# Antibody variants against a Mammaliicoccus DUF4268 protein

Target, a DUF4268 domain-containing protein from Mammaliicoccus: MTSNQKKIYSVFARLFEEFKVSDQRCWLEIDRNKNGIAINFTHWHDSYESNNKWIAIYENHPESFERLKNHMVEVMRGKALIKKGL

Starting antibody Fv: VH: QVQLQQSGPRLVRPSQTLSLTCAISGDSINKKHVYWSWIRQSPSRGLEWLGRTEYFGEFYNDYAVSVKSRITVNPDTSRNQFTLQLNSVTPEDTALYYCARKTGQGAFNEELKEYWGQGTLVTVSS VL: QSALTQPASVSGSPGQSITISCTGTSSDVKNLKAVSWYQQHPDKAPKVLLYEVSERPSGVSSRFSGSKSGNTASLTISGLQAEDQADYHCSSNARGGTVVFGGGTKLTVL

Here is the predicted structure of the unmutated complex.
């Protein structure tokens, strides 16, 4: 298990704790593919053109883990919508 | 290139079921973050969104309140198409029917993309 | 009956700016900001110009801009050109994850 893999699993664990208490309509997913581990988050809200927007966290971009995790937590708490250009 | 090809009858009698098919090429119907929709247009009511199907592990549908009791949108993964079924039609259902594909947006600047079929004029008349 | 009200027609001269309004009733449209604008030339399917009030897809001229104030959204076309003569439709997300369209506006370029 690489350092990045340990970090992204820790990020998912934190997101899952928030998911368990969220009242937001959302989908939290972790997948393993040819490019490594990814976390996918989809949020439904009528302010989005297609009623949903999504964020991905990729194993090979560890510089984004904390920022994206914090944003997803805010969204699951109903304090923010998914922003364009994160 | 995504293309939407519509097919179906142009004349339907009152009280019968209107059925239209939208065949998809250049994309898969069971793709997440994509809406597959039916919209119609008439001189008296303009554009009307009728409903959609969306895939997230299984298909989820949403329908306009005005037609909710009569409409079904059916995805078909084996044929890579989706159909509109509108029951108990009246002359007020005469319209130009479109299918459309709309993508959702990701946080990494994926642009909204929207594709429309060519349109099918359906007349409901005796 | 449309949940979104648009003027039936608008006209302008080449080079001018024009604005088309789209006004919702609060009962049919959730207090949300996902308004889209479509351009439709004769015998063609609608083409998205703007979504989420003011976002422009690539390939759409910056002459098209959008805004919202209260329950009224606006499409502004600056530097009006002959090819802008078309029908313009607004849409909004509505209650229950549905979508509603305005009645449409015919733009004539004189």
């Amino acid at each position: 298990m690489t350092s990045n893999q340990k970090k992204i699993y820790s990020v998912f664990a934190r997101l899952f704790e928030e998911f368990k208490v969220s009242d937001q309509r959302c989908w939290l997913e972790i997948d393993r593919n040819k490019n490594g581990i990814a976390i996918n988050f989809t949020h439904w809200h009528d302010s989005y053109e297609s009623n949903n927007k999504w964020i991905a966290i990729y194993e090979n971009h560890p510089e984004s883990f904390e920022r994206l995790k914090n944003h997803m937590v805010e969204v699951m708490r109903g304090k923010a919508l998914i922003k364009k250009g994160l | 290139q995504v293309q939407l090809q519509q097919s179906g009858p142009r004349l339907v009698r009152p009280s019968q079921t209107l059925s239209l098919t939208c065949a998809i090429s250049g994309d898969s119907i069971n793709k997440k973050h994509v809406y597959w929709s039916w919209i119609r247009q008439s001189p008296s009511r303009g554009l009307e969104w009728l409903g959609r199907t969306e895939y997230f592990g299984e298909f989820y549908n949403d329908y306009a309140v005005s037609v909710k009791s009569r409409i079904t949108v059916n995805p078909d993964t084996s044929r890579n198409q989706f159909t509109l079924q509108l029951n108990s039609v009246t002359p007020e259902d005469t319209a130009l029917y479109y299918c459309a594909r709309k993508t959702g947006q990701g946080a990494f600047n994926e642009e909204l993309k929207e594709y429309w079929g060519q349109g099918t004029l359906v007349t409901v008349s005796s | 009956q449309s949940a979104l009200t648009q003027p039936a027609s608008v006209s302008g001269s080449p080079g001018q700016s024009i604005t088309i309004s789209c006004t919702g009733t609060s009962s049919d449209v959730k207090n949300l900001k996902a308004v889209s604008w479509y351009q439709q030339h004769p015998d063609k399917a609608p083409k998205v110009l703007l979504y989420e009030v003011s976002e422009r897809p690539s390939g759409v001229s910056s002459r098209f801009s959008g805004s919202k104030s209260g329950n009224t959204a606006s499409l502004t076309i600056s530097g009006l050109q002959a090819e802008d003569q078309a029908d313009y439709h607004c849409s909004s997300n509505a209650r229950g994850g549905t979508v509603v369209f305005g009645g449409g506006t015919k733009l004539t370029v004189l």

The site centred on the target's Asp46 to Asn51 loop and the following strand, Asn52 to Ile55, with further contacts around Trp27, Trp44 and Lys84. Binder residues carry HC (heavy chain) or LC (light chain), and unprefixed residues are the target's. Numbering is sequential along each chain.

All binding labels rested on computed assessments of predicted structures, with nothing measured. Each variant was built on the best design so far, called the template.

## Variant 1

The swaps were HC leucine 112 to histidine, LC leucine 32 to phenylalanine and LC tyrosine 51 to lysine. HC Leu112 and LC Tyr51 had rested against Glu49, while LC Leu32 had no consistent partner. Predicted binding was worse than the template's. No reliable pose emerged; disturbed packing around Glu49 was one possible cause.

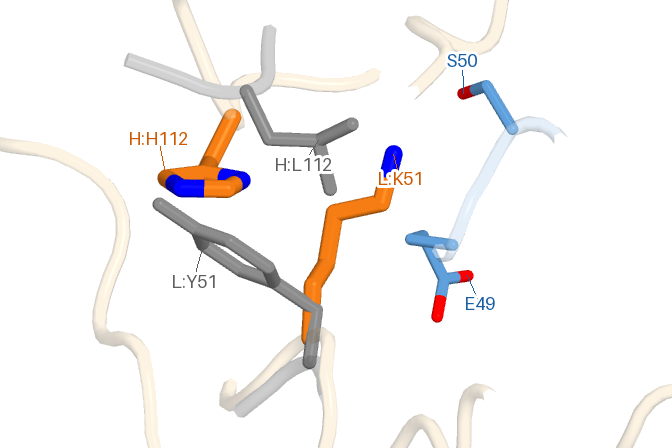
HC leucine 112 to histidine and LC tyrosine 51 to lysine on the template pose, with old side chains gray, new ones orange, and target Glu49 and Ser50 blue. Each close-up shows one of several predicted models, with close polar atoms joined by dashes; the text follows the consensus of the predictions, so the two can differ.

## Variant 2

LC leucine 32 to lysine changed a CDR-L1 residue without steady target contact. The swap seemed inconsequential for predicted binding. Lysine found no partner either, although hydrogen bonds and packing shifted elsewhere.

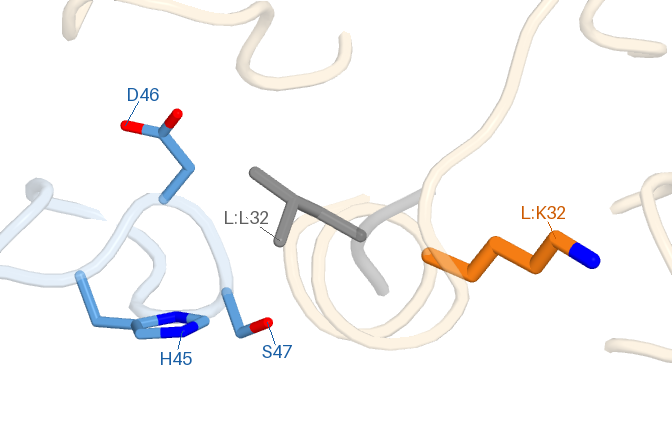
LC leucine 32 to lysine, with His45, Asp46 and Ser47.

## Variant 3

HC glycine 57 to serine accompanied LC glycine 97 to asparagine. Only the LC glycine had brushed the target, at Asp46 and Asn51. Judged against the template, the pair conferred essentially no change in modelled binding. HC Ser57 grazed Trp27 and LC Asn97 additionally reached Arg25, probably too lightly to matter.

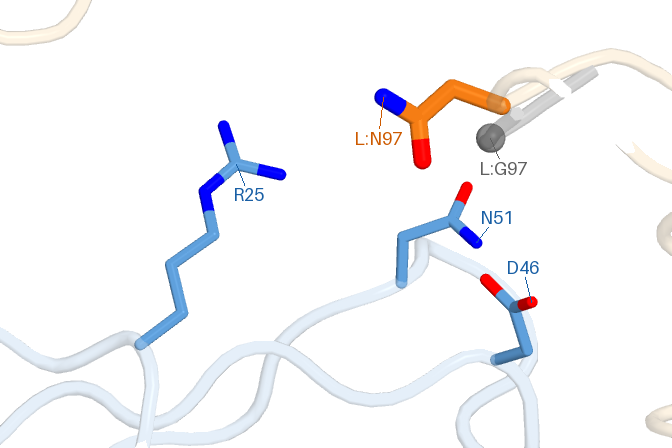
LC glycine 97 to asparagine, with Arg25, Asp46 and Asn51.

## Variant 4

LC valine 35 to isoleucine enlarged a residue that had just reached Glu49. Predicted affinity stayed about flat. Isoleucine made no lasting target contact, suggesting that the original touch contributed little.

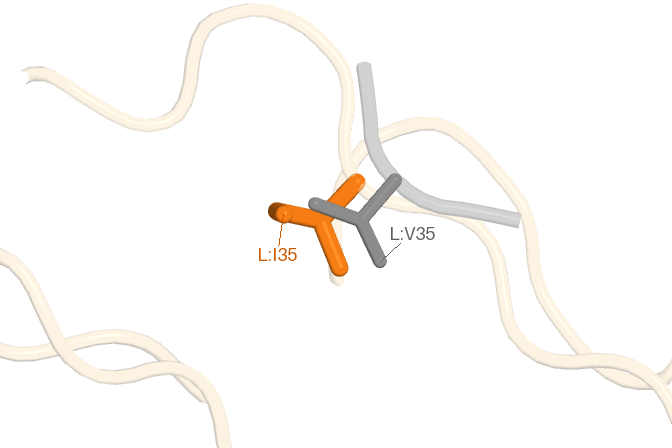
LC valine 35 to isoleucine, with no target residue close enough to draw.

## Variant 5

LC leucine 32 to threonine again replaced the leucine that lacked a target partner. The computed effect was unfavorable, and the pose was uncertain. Contacts did not explain this. Since lysine had been tolerated, the shorter, beta-branched threonine may have suited the binder's own loop poorly.

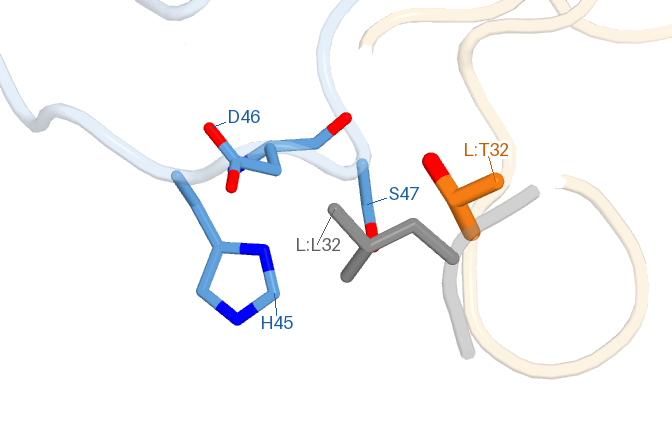
LC leucine 32 to threonine on the template pose, with His45, Asp46 and Ser47.

## Variant 6

HC glutamine 105 to threonine and HC glycine 106 to serine altered CDR-H3. The glutamine had lain against Lys53 and paired its backbone with Trp54, which the glycine only skimmed. According to the prediction, this variant bound better than the template, and it became the new one.

HC Thr105 kept the backbone pairing and hydrogen-bonded to Lys53, while HC Ser106 packed against Trp54. Elsewhere, LC Lys33 gained a salt bridge to Asp46. Threonine favors extended backbones and serine is less flexible than glycine, so either may have steadied the loop along the target strand.

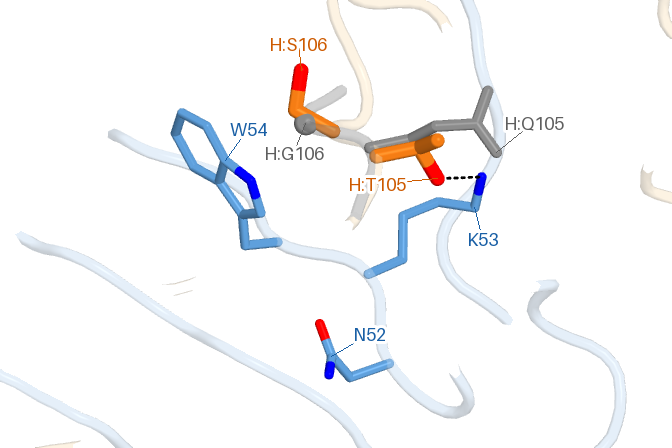
HC glutamine 105 to threonine and HC glycine 106 to serine, with Asn52, Lys53 and Trp54.

## Variant 7

This variant combined HC glycine 104 to asparagine, LC alanine 34 to arginine and LC glycine 97 to serine. The glycines had grazed Ser50 and Asn51, respectively. The alanine had sat against Ser47, Tyr48 and Glu49, sharing a backbone hydrogen bond with Asp46. Predicted binding was far worse than the template's, with no dependable pose. Arginine may have crowded the alanine's snug site, though its effect was not isolated.

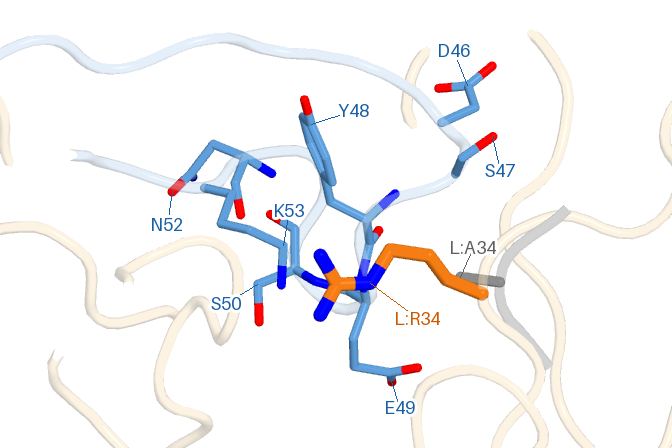
LC alanine 34 to arginine on the template pose, with Asp46 through Ser50.

## Variant 8

HC lysine 32 to methionine and HC serine 106 to phenylalanine replaced a salt-bridge partner of Glu29 and a packing partner of Trp54. In the template, the pair seemed strongly unfavorable to predicted binding. The binder could not be placed confidently. Lost charge pairing or aromatic bulk beside the strand could have been responsible.

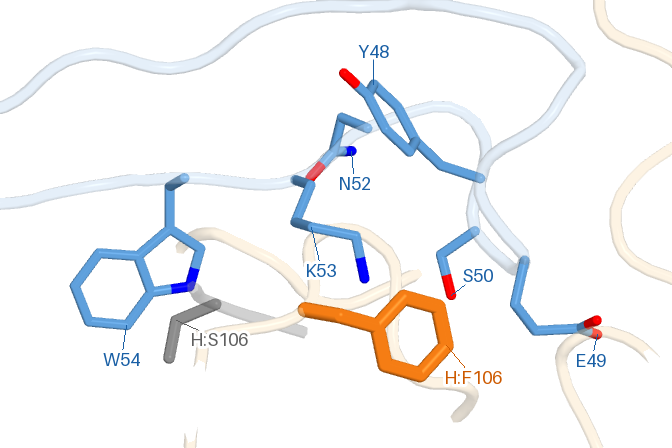
HC serine 106 to phenylalanine on the template pose, with Asn52, Lys53 and Trp54.

## Variant 9

The swaps were HC histidine 33 to leucine, HC phenylalanine 56 to leucine and HC alanine 107 to arginine. Histidine had contacted Thr42 and Trp54, and phenylalanine Trp27, Thr42 and Trp44. Alanine had touched Leu86 and made backbone hydrogen bonds with Trp54 and Gly85. Against the template, the set conferred diminished binding in the prediction. The pose was unresolved, leaving lost aromatic packing and crowding by arginine both plausible.

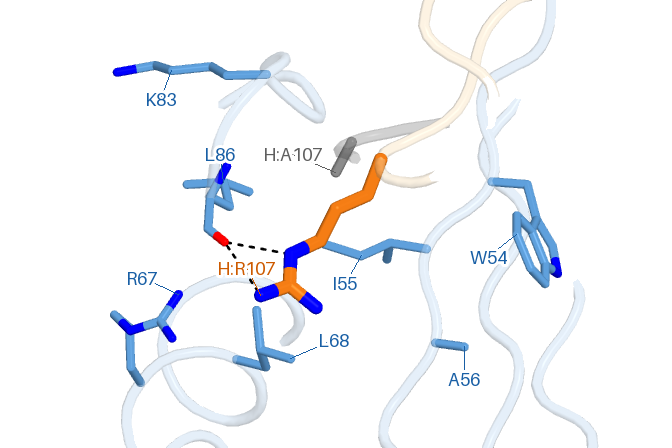
HC alanine 107 to arginine, with Trp54, Leu68 and Leu86.

## Variant 10

HC glycine 104 to serine changed a CDR-H3 residue in faint contact with Ser50. Predicted affinity went up, and the swap was carried forward. Serine packed against Asn52 and hydrogen-bonded to it, while bonds from HC Tyr35 to Asn51 and from the LC Glu52 backbone to Glu49 also appeared. A small hydroxyl side chain probably suited the nearby amide without crowding it.

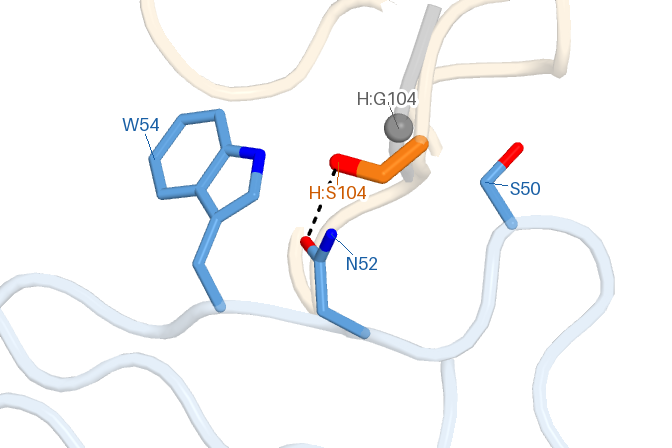
HC glycine 104 to serine, with Ser50, Asn52 and Trp54.

## Variant 11

HC phenylalanine 108 to isoleucine came with LC serine 36 to asparagine. Phenylalanine had leaned on Ala56, and serine had hydrogen-bonded to Glu49. The computed effect was strongly unfavorable.

HC Ile108 only brushed Ala56 and Leu68. LC Asn36 kept the Glu49 bond, but HC Glu114 now lay near that same acid, and hydrogen bonds elsewhere to Glu49, Asn51 and Asn52 disappeared. Looser packing and charge repulsion may both have contributed.

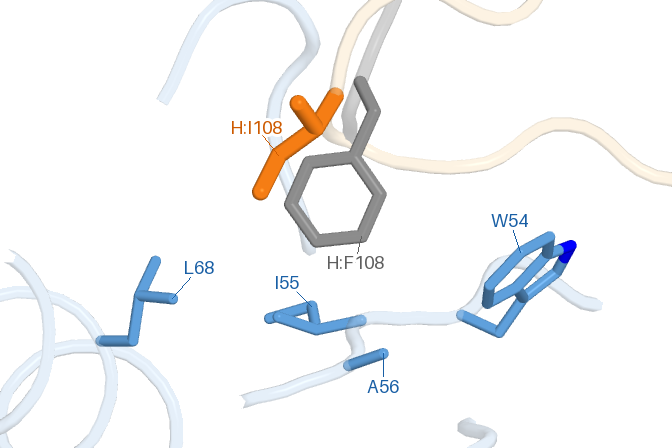
HC phenylalanine 108 to isoleucine, with Ala56 and Leu68.

## Variant 12

HC serine 106 to asparagine changed a residue lying against Trp54. According to the prediction, the variant bound about as well as the template, which was retained. Asparagine preserved the packing, suggesting room for a slightly larger neutral side chain.

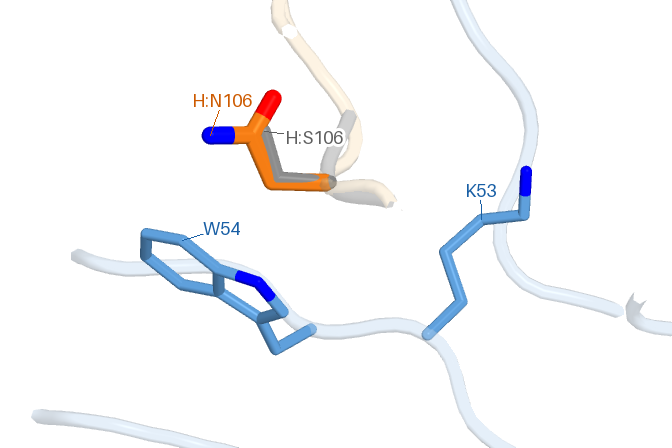
HC serine 106 to asparagine, with Lys53 and Trp54.

## Variant 13

HC lysine 102 to arginine, HC serine 106 to aspartate and LC tyrosine 51 to lysine came together. The original lysine had formed a salt bridge with Glu49, the tyrosine had flanked that acid, and the serine had met Trp54. Expected binding was far worse than the template's, with no trustworthy pose. Altered surroundings for Glu49 or a charge beside Trp54 might explain it. LC Lys51 had also featured in variant 1, but was never tested alone.

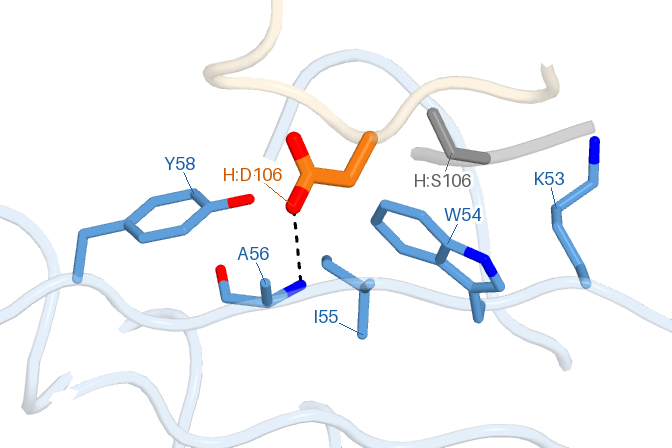
HC serine 106 to aspartate, with Lys53, Trp54 and Ile55.

## Variant 14

The swaps were HC tyrosine 35 to asparagine, LC lysine 33 to tyrosine and LC arginine 95 to glycine. HC Tyr35 had packed against Ser50 and hydrogen-bonded to its backbone and to Asn51. LC Lys33 had touched Asp46, and LC Arg95 had no steady partner. The set seemed favorable to predicted binding and entered the template.

HC Asn35 merely grazed Ser50, while LC Tyr33 rested on Asp46 and LC Gly95 brushed it. HC Glu54 replaced HC His33 as a hydrogen-bond partner of Asn52. These contacts did not readily explain the gain, and no single swap could be credited.

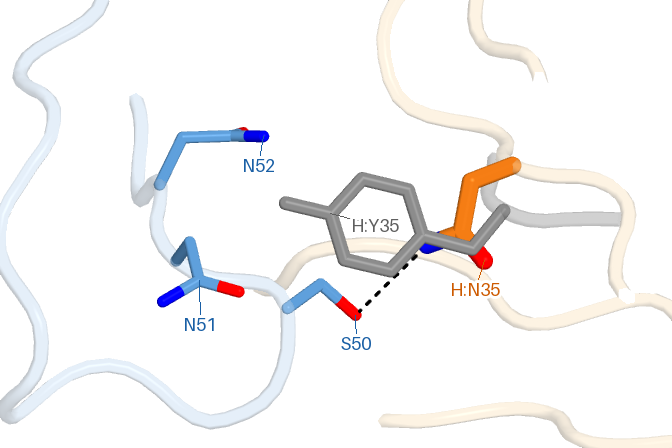
HC tyrosine 35 to asparagine, with Ser50, Asn51 and Asn52.

## Variant 15

HC histidine 33 to tryptophan and LC tyrosine 33 to isoleucine replaced rings that had contacted Trp54 and Asp46, respectively. Judged against the template, they conferred greatly diminished binding in the model. No pose was convincing. Tryptophan may have been too large, or isoleucine a poor fit beside Asp46.

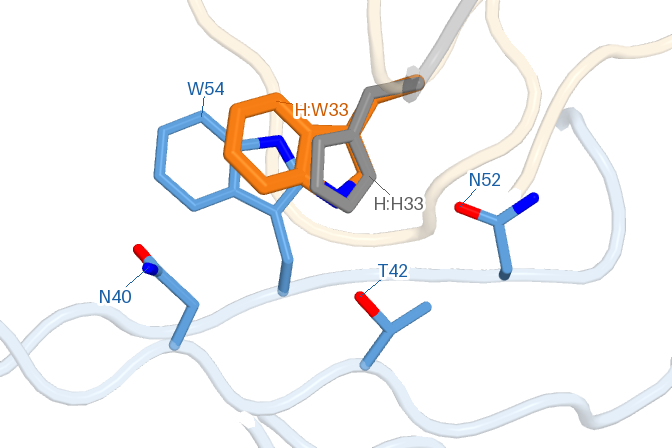
HC histidine 33 to tryptophan on the template pose, with Thr42, Asn52 and Trp54.

## Variant 16

This variant carried HC lysine 32 to leucine, HC arginine 52 to serine and HC serine 106 to methionine. Lysine had touched Trp27 and paired with Glu29, arginine had hydrogen-bonded to Asn51, and serine had adjoined Trp54. Predicted affinity went sharply down, and the placement was uncertain. As in variant 8, removal of the Glu29 partner coincided with bulk at HC position 106. Either could have mattered, as could losing the arginine's reach to Asn51.

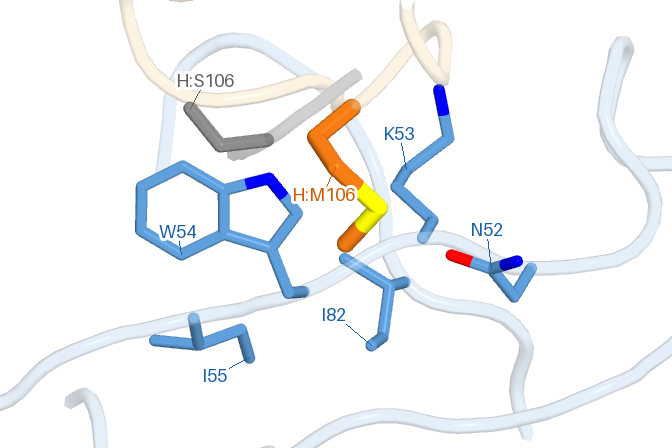
HC serine 106 to methionine on the template pose, with Lys53, Trp54 and Ile82.

## What the predictions favored

Variant 14 was the best design overall: VH: QVQLQQSGPRLVRPSQTLSLTCAISGDSINKKHVNWSWIRQSPSRGLEWLGRTEYFGEFYNDYAVSVKSRITVNPDTSRNQFTLQLNSVTPEDTALYYCARKTSTSAFNEELKEYWGQGTLVTVSS VL: QSALTQPASVSGSPGQSITISCTGTSSDVKNLYAVSWYQQHPDKAPKVLLYEVSERPSGVSSRFSGSKSGNTASLTISGLQAEDQADYHCSSNAGGGTVVFGGGTKLTVL

It carried HC Asn35, HC Ser104, HC Thr105, HC Ser106, LC Tyr33 and LC Gly95. Its predicted binding was far better than the start's, with moderate confidence in the modelled interface.

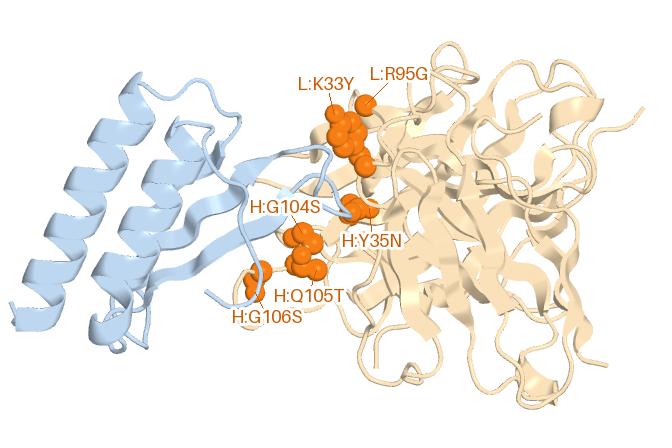
The final complex, with the target pale blue, the binder pale orange and side chains differing from the start as orange spheres.

The predictions favored compact, neutral CDR-H3 residues along the target strand: HC Ser104 at Asn52, HC Thr105 at Lys53, serine or asparagine at HC position 106 against Trp54, and HC Ala107 pairing its backbone with Trp54 and Gly85.

The preferred designs also kept Glu49 surrounded by a positive charge from HC Lys102, a hydroxyl from LC Ser36, and packing from HC Leu112 and LC Tyr51. Salt bridges joined HC Lys32 to Glu29, LC Glu52 to Lys53 and LC Glu55 to Lys84, while the rings of HC His33 and HC Phe56 met the target's tryptophans.

The predictions disfavored threonine at LC position 32. Less certainly, because those swaps came in groups, they argued against bulk or negative charge at HC position 106, arginine in place of the closely fitted alanines, replacing HC His33, HC Phe56 or HC Phe108, and disturbing the partners of Glu29 and Glu49.